The target is a bacterial regulatory protein, or possibly one domain of it. Its site lies where a helix meets neighboring strands, and offers a patch of nonpolar side chains edged by arginines and a glutamine. The binder is a 113-residue nanobody. All structures and binding effects described here are inferred by computation, not observed by experiment.

Target sequence: MSDERTGGLSPLLNVGFYNFVLTDKVVALVRSDSAPIKRLIQQLRREGTRLIDATQGRRTRCVVFLSSGQVVLSALTQETLAKRLLRASAVLETAEEELETLASEEGDGV

Starting nanobody: QVQLVESGGGLVQPGRSLRLSCAASGYLSLYNIAAWYRQAPGKQRELVASIVLKSYTDYADSVKGRFTISRDNGKNTVYLQMNSLKPEDTAVYYCNVNSDEYWGQGTQVTVSS

A model of the two together, with the target as the first chain:
């Protein structure tokens, strides 16, 4: 018999729009607003082999580096992703919840 | 706040090499993003080389193949190896880490006959 936990046991991190990475494979969360990072994103887009685009076409706000060498682009901020990492368990969120999170991160522009 | 000290600049002849160092005080802040910029008199500051984490490197087209950025995590130091120097490389070179916010004081590189 296996000892399984559900819902809260899986070390999954939702990086936006139901794109998940294994939490223990995350090496770094880096803001996307510096010149070096913007150039790296362009380089990764040209290469096409290491990039996972989880933005659904929205502005990239955080770059997630994985131990595999793959790099994830997220429309969520490093603060939001860090908060998700600090939770005791992985949390599945609906697309509506994701849109609300994204709106709160963008909505200060009135 | 990170304190950064650049060193290794000087006057050299064209075709020679220099190695710049950027030592950071007291913090591991160089682990994410480190970069070298340069500014010649009367010109805008330009990005020369960057390294994200340990291995994601990028270079300005004007220095690609001649300059190499690297880091030594044990020494908390970022390096710029500059080979085949040209008069056009003459500038003050600045180290920058983790964002545009943390800058060193600069080190002068002059390439002249």
């Amino acid at each position: 018999m296996s000892d399984e936990r559900t819902g809260g046991l899986s070390p999954l991190l939702n990086v936006g729009f139901y794109n998940f990475v294994l939490t223990d494979k995350v090496v770094a969360l880096v803001r996307s607003d510096s010149a070096p990072i913007k150039r790296l994103i362009q380089q990764l887009r040209r290469e096409g082999t290491r990039l996972i685009d989880a933005t659904q076409g929205r502005r990239t706000r955080c770059v997630v580096f994985l131990s595999s060498g793959q790099v994830v682009l997220s429309a969520l901020t490093q603060e939001t992703l860090a908060k998700r990492l600090l939770r005791a368990s992985a949390v599945l969120e609906t697309a509506e919840e994701e849109l609300e999170t994204l709106a709160s991160e963008e909505g200060d522009g009135v | 706040q990170v304190q950064l000290v650049e060193s290794g600049g000087g006057l050299v002849q064209p075709g020679r090499s220099l190695r710049l160092s950027c030592a950071a005080s007291g913090y591991l802040s160089l682990y994410n993003i480190a970069a070298w910029y340069r500014q010649a008199p009367g010109k805008q500051r330009e990005l020369v080389a960057s390294i994200v984490l340990k291995s994601y490197t990028d270079y300005a087209d004007s220095v690609k193949g001649r300059f190499t950025i690297s880091r030594d995590n044990g020494k908390n130091t970022v390096y710029l190896q500059m080979n085949s120097l040209k008069p056009e490389d003459t500038a003050v070179y600045y180290c920058n880490v983790n964002s545009d916010e943390y800058w060193g004081q600069g080190t002068q590189v002059t390439v002249s006959s």

Residues are numbered sequentially along each chain, not by an antibody scheme. The target's helix supplies Ala35, Pro36, Ile37, Arg39, Leu40 and Gln43, and its strands supply Val27, Ala28, Val30, Phe65, Gly69 and Val71. The nanobody meets them mainly through its CDR1 and CDR2 loops. Each step makes one mutation in the running best, initially the starting design.

The first step is Leu53Arg, in CDR2, where the leucine rests against the target's Ala28 and Phe65. The predicted effect on binding is strongly detrimental, and leucine stays. No reliable bound arrangement emerges, plausibly because a long, charged side chain is costly to bury against these nonpolar residues.

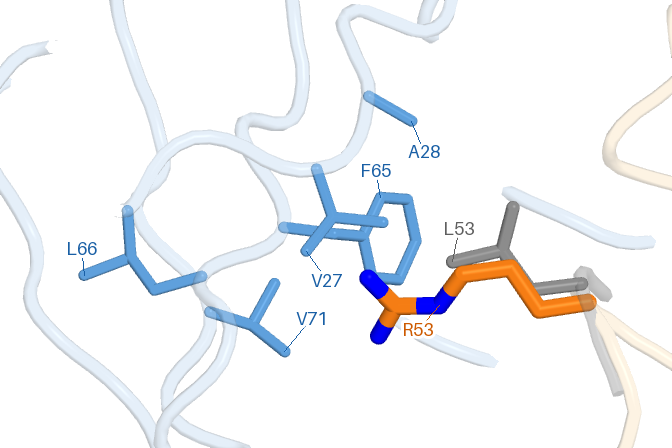
Leu53Arg, overlaid on the earlier pose, with the old side chain gray, the new one orange, and target residues including Ala28 and Phe65 blue. Dashes in these pictures mark polar contacts in a single prediction; the discussion ignores those that don't recur across predictions.

Ser50Gly removes a small CDR2 side chain that touches the target's Pro36. In terms of predicted binding, it falls far behind the running best and is dropped. The variant cannot be placed with confidence. Glycine may leave a gap at the proline ring, or loosen the binder's backbone.

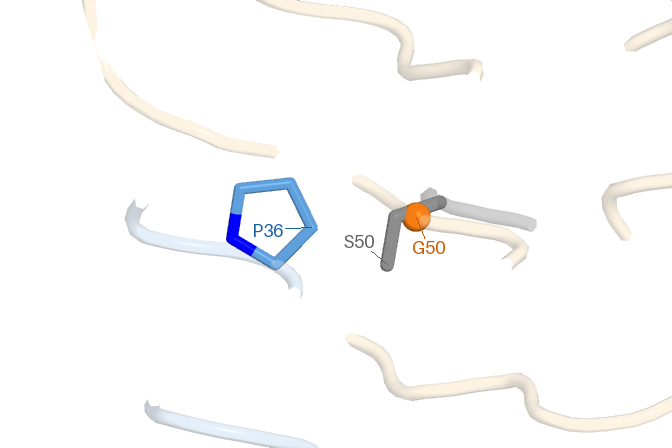
Ser50Gly beside the target's Pro36.

Asp58Ser replaces a CDR2 aspartate that lies against the target's Arg39 and forms a salt bridge with it. The modelled interface is likely better than that of the running best, and the mutation is carried forward. Serine still touches Arg39, without the salt bridge. The arginine trades its hydrogen bond to the backbone of binder Tyr59 for one to the backbone of framework Leu47, which also packs against it. The backbone of binder Thr57 gains a hydrogen bond to target Gln43, while binder Ile33 loses contact with target Val30. The smaller residue may let the helix settle in a way that outweighs an exposed ion pair.

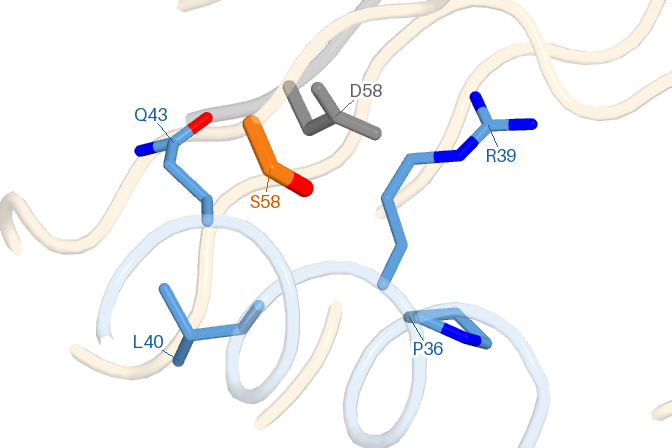
Asp58Ser with the target's Pro36, Arg39, Leu40 and Gln43.

Leu53His puts an imidazole ring in place of the leucine that contacts the target's Ala28 and Phe65. Its computed effect on binding is a large loss, so it is not kept. Histidine leaves both partners for target Val27, and binder Tyr56 gains a hydrogen bond to the backbone of target Leu66. Taken with the arginine result, this suggests that the strand patch prefers a nonpolar partner of leucine's shape.

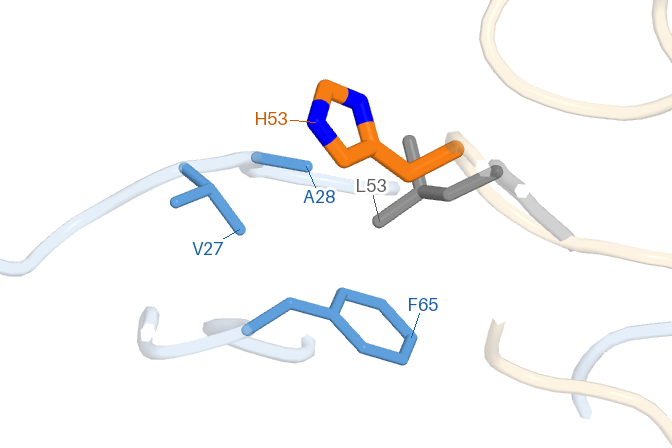
Leu53His with the target's Val27, Ala28 and Phe65.

Ile33Asn alters CDR1, where isoleucine sits against the target's Pro36 and Ile37. For binding, it is predicted to be a major setback from the running best, which stands. The model yields no dependable pose. Asparagine is not much smaller, so the likely cost is that of burying an amide where hydrocarbon had been.

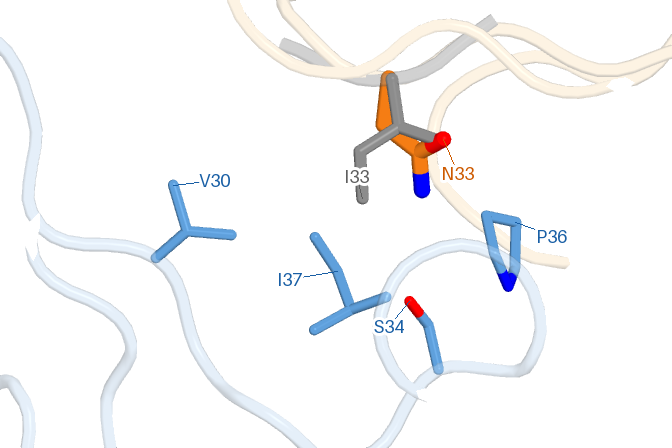
Ile33Asn, overlaid on the earlier pose, with the target's Val30, Pro36 and Ile37.

Tyr59Phe takes the hydroxyl from a CDR2 residue that only grazes the target's Arg39 and Gln43. The predicted interface is likely on a par with that of the running best, and tyrosine remains. Phenylalanine makes the same glancing contacts, so the hydroxyl appears to contribute little.

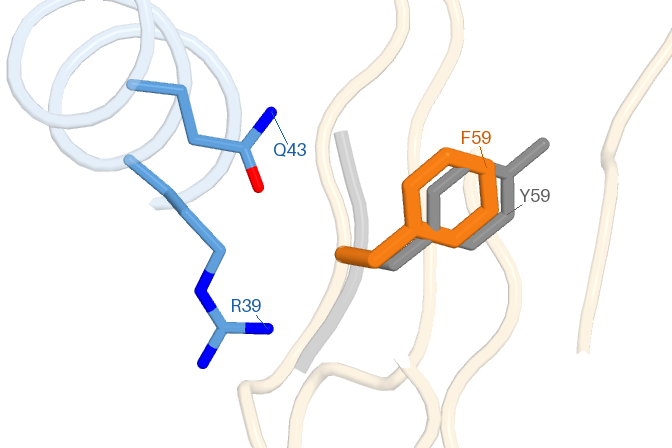
Tyr59Phe near the target's Arg39 and Gln43.

Tyr56Arg replaces a CDR2 ring that lies against the target's Leu40, Phe65, Gly69 and Val71 and hydrogen-bonds to the Gly69 backbone. The expected effect on binding is severely detrimental, and the mutation is discarded. No convincing complex is found. Arginine can donate hydrogen bonds, but it probably cannot stand in for an uncharged ring spanning nonpolar residues of both helix and strands.

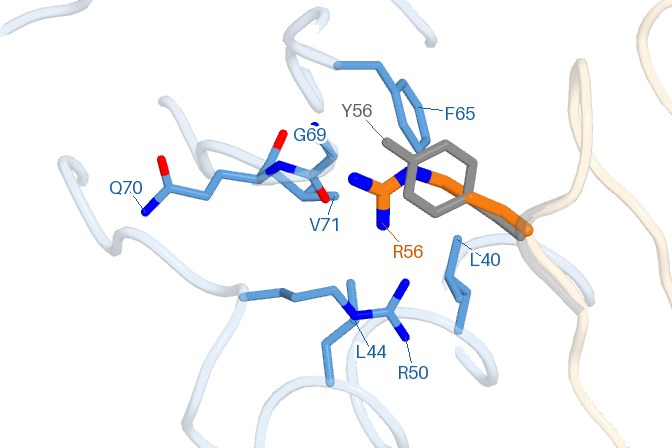
Tyr56Arg, overlaid on the earlier pose, with target residues including Leu40, Phe65, Gly69 and Val71.

Ser50Pro returns to the serine facing the target's Pro36. In terms of computed binding, it is far poorer than the running best, and serine is retained. Proline touches both Pro36 and Arg39, and binder Ser58 now reaches target Gln43, but the hydrogen bond between Gln43 and the binder's Thr57 backbone disappears. Proline restricts the backbone and lacks an amide hydrogen, so it may distort this stretch of CDR2 even as it adds contacts.

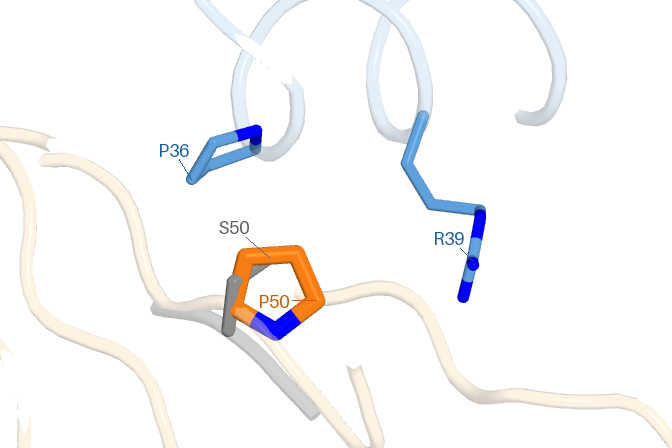
Ser50Pro with the target's Pro36 and Arg39.

Ser58Thr adds a methyl group to the serine that contacts the target's Arg39. The modelled interface is likely better than that of the running best, and threonine is carried forward. It keeps the Arg39 contact and also reaches target Leu40. The gain probably comes from extra nonpolar packing against the helix by a side chain that is still short and neutral.

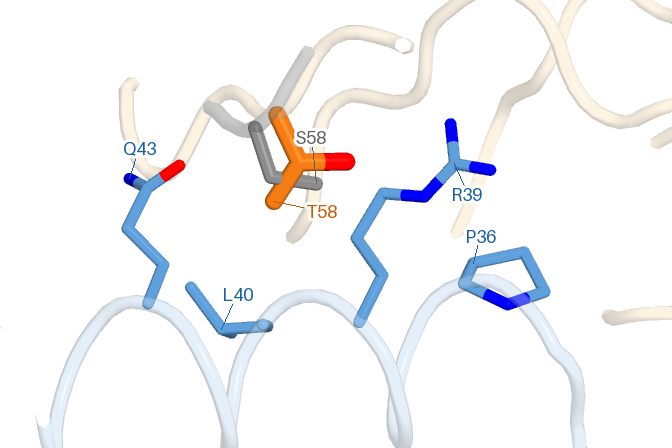
Ser58Thr with the target's Pro36, Arg39, Leu40 and Gln43.

Ile33Tyr places a large aromatic ring in CDR1, where the isoleucine of the running best touches the target's Val30, Pro36 and Ile37. The predicted effect on binding is sharply unfavorable, so isoleucine stays. The variant's placement is uncertain. Tyrosine is probably too bulky, which together with the asparagine result implies that both size and nonpolar character matter here.

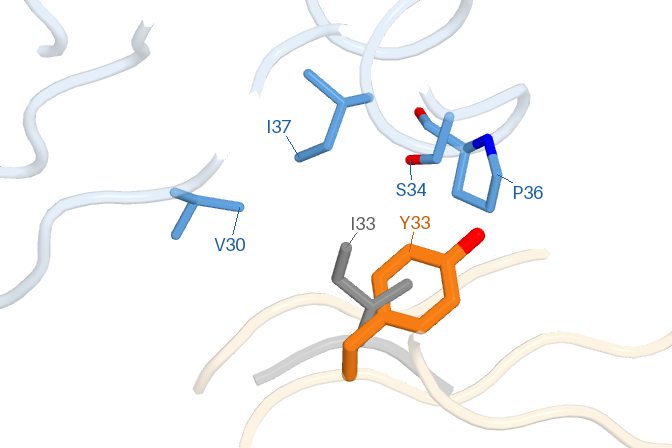
Ile33Tyr, overlaid on the earlier pose, with the target's Val30, Pro36 and Ile37.

Ser50Arg substitutes a long, charged side chain for the serine next to the target's Pro36. In predicted binding, it is a long way behind the running best and is set aside. The nanobody adopts a different pose, with the new arginine against target Leu86, outside the original site. There seems to be no room for it at Pro36. With glycine and proline also disfavored, the position appears to need a small side chain on an ordinary backbone.

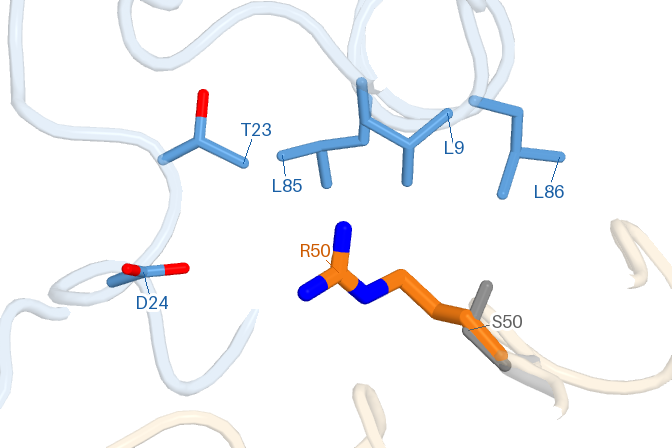
Ser50Arg, with the earlier binder overlaid on the variant's pose, near target residues including Leu85 and Leu86.

Tyr56Phe removes the hydroxyl that bonds to the target's Gly69 backbone, from a ring now resting on target Leu40, Arg50, Phe65 and Val71. The computed interface is likely about equal to that of the running best, which keeps its tyrosine. Phenylalanine loses the hydrogen bond but preserves the packing. Set beside Tyr56Arg, this points to the ring as the important part of the residue.

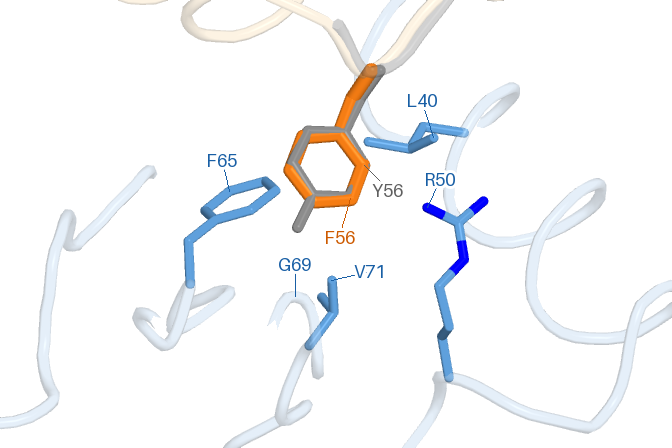
Tyr56Phe with the target's Leu40, Arg50, Phe65, Gly69 and Val71.

Thr57Ile changes a CDR2 residue whose backbone hydrogen-bonds to the target's Gln43. The predicted effect on binding is roughly neutral, and threonine is kept. Isoleucine makes the same bond, as is reasonable for an interaction that does not use the side chain.

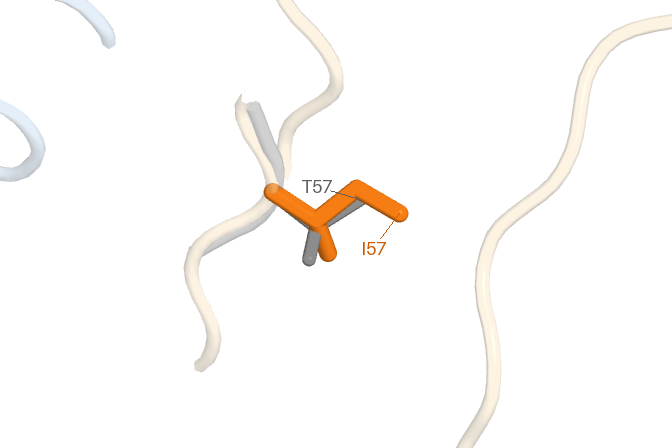
Thr57Ile, with no target residue near enough to be drawn.

Thr58Asn exchanges the threonine lying against the target's Arg39 and Leu40 for an amide. In terms of modelled binding, it is a large loss relative to the running best and is not adopted. Asparagine still touches Arg39 and forms hydrogen bonds to that residue's backbone and to target Gln43, but the Leu40 contact is gone. The new bonds may not repay the cost of stripping water from the amide. Aspartate, of similar shape, was also less favored here than serine.

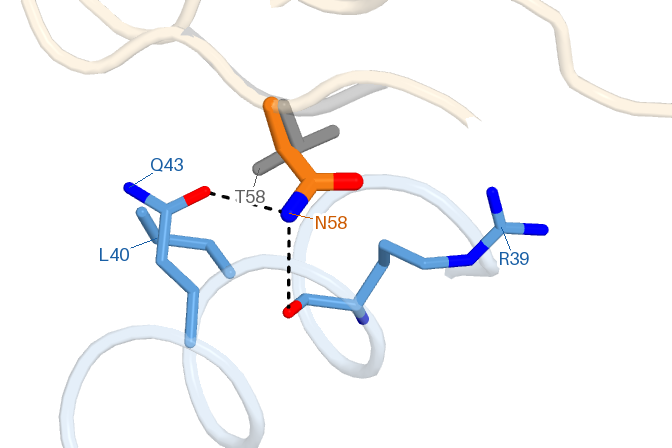
Thr58Asn with the target's Arg39, Leu40 and Gln43.

Thr57Lys brings a positive charge to the residue whose backbone bonds to the target's Gln43. The predicted interface is likely much the same as that of the running best, which is unchanged. The backbone bond persists. Since both lysine and isoleucine are tolerated, this side chain probably points away from the target.

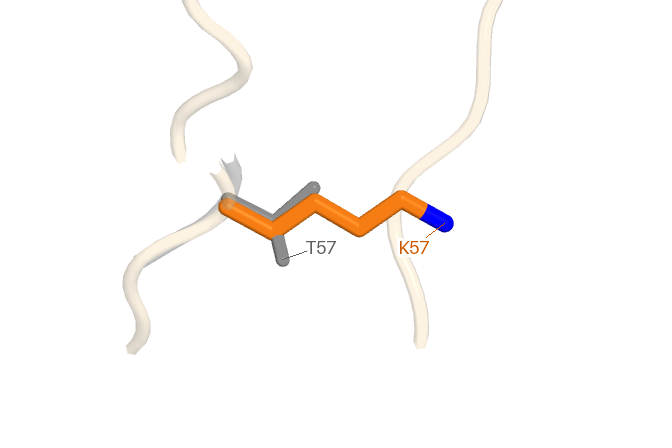
Thr57Lys, with no target residue within drawing range.

Ser99Thr modifies CDR3, where serine hydrogen-bonds to Ser34 in a target loop. The expected effect on binding is about neutral, and serine stays. Threonine packs against Ser34 instead of bonding to it, which suggests either an even exchange or a contact of little weight.

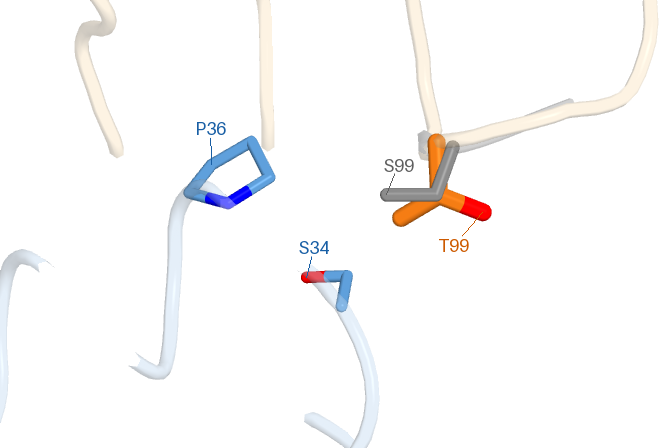
Ser99Thr with the target's Ser34 and Pro36.

The best design overall differs from the start only by Asp58Thr, reached by way of serine. It is predicted to bind far better than the starting nanobody, although confidence in its modelled interface is moderate.

Final nanobody: QVQLVESGGGLVQPGRSLRLSCAASGYLSLYNIAAWYRQAPGKQRELVASIVLKSYTTYADSVKGRFTISRDNGKNTVYLQMNSLKPEDTAVYYCNVNSDEYWGQGTQVTVSS

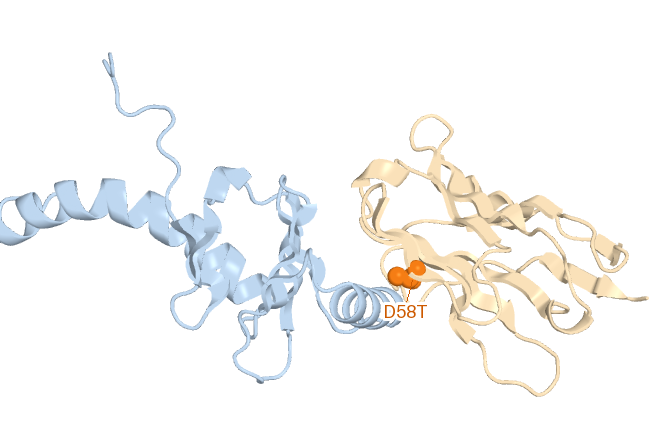
The whole final complex, with the target pale blue, the binder pale orange, and the side chain changed by Asp58Thr as orange spheres.

The predictions favor a binder that covers this target's nonpolar patch with closely fitted side chains. Binder position 33 is best served by a branched aliphatic residue against target Pro36 and Ile37, and position 53 by leucine against Ala28 and Phe65. Position 56 calls for an aromatic ring, with or without its hydroxyl, over target Leu40, Phe65 and Val71. Binder Val52 and Leu47 also pack in the interface, though neither is tested by mutation. Along the helix, the predictions prefer short, neutral binder residues: serine at 50, facing Pro36, and threonine at 58, reaching Arg39 and Leu40. Positions 57, 59 and 99 tolerate the substitutions tried.

The changes to avoid in the binder are charged or polar replacements for the nonpolar contacts at 33, 53 and 56, added bulk at 33 or 50, glycine or proline at 50, and aspartate or asparagine at 58. At this site, a salt bridge or an extra hydrogen bond is no assurance of better predicted binding, and shape and nonpolar packing appear to count for more.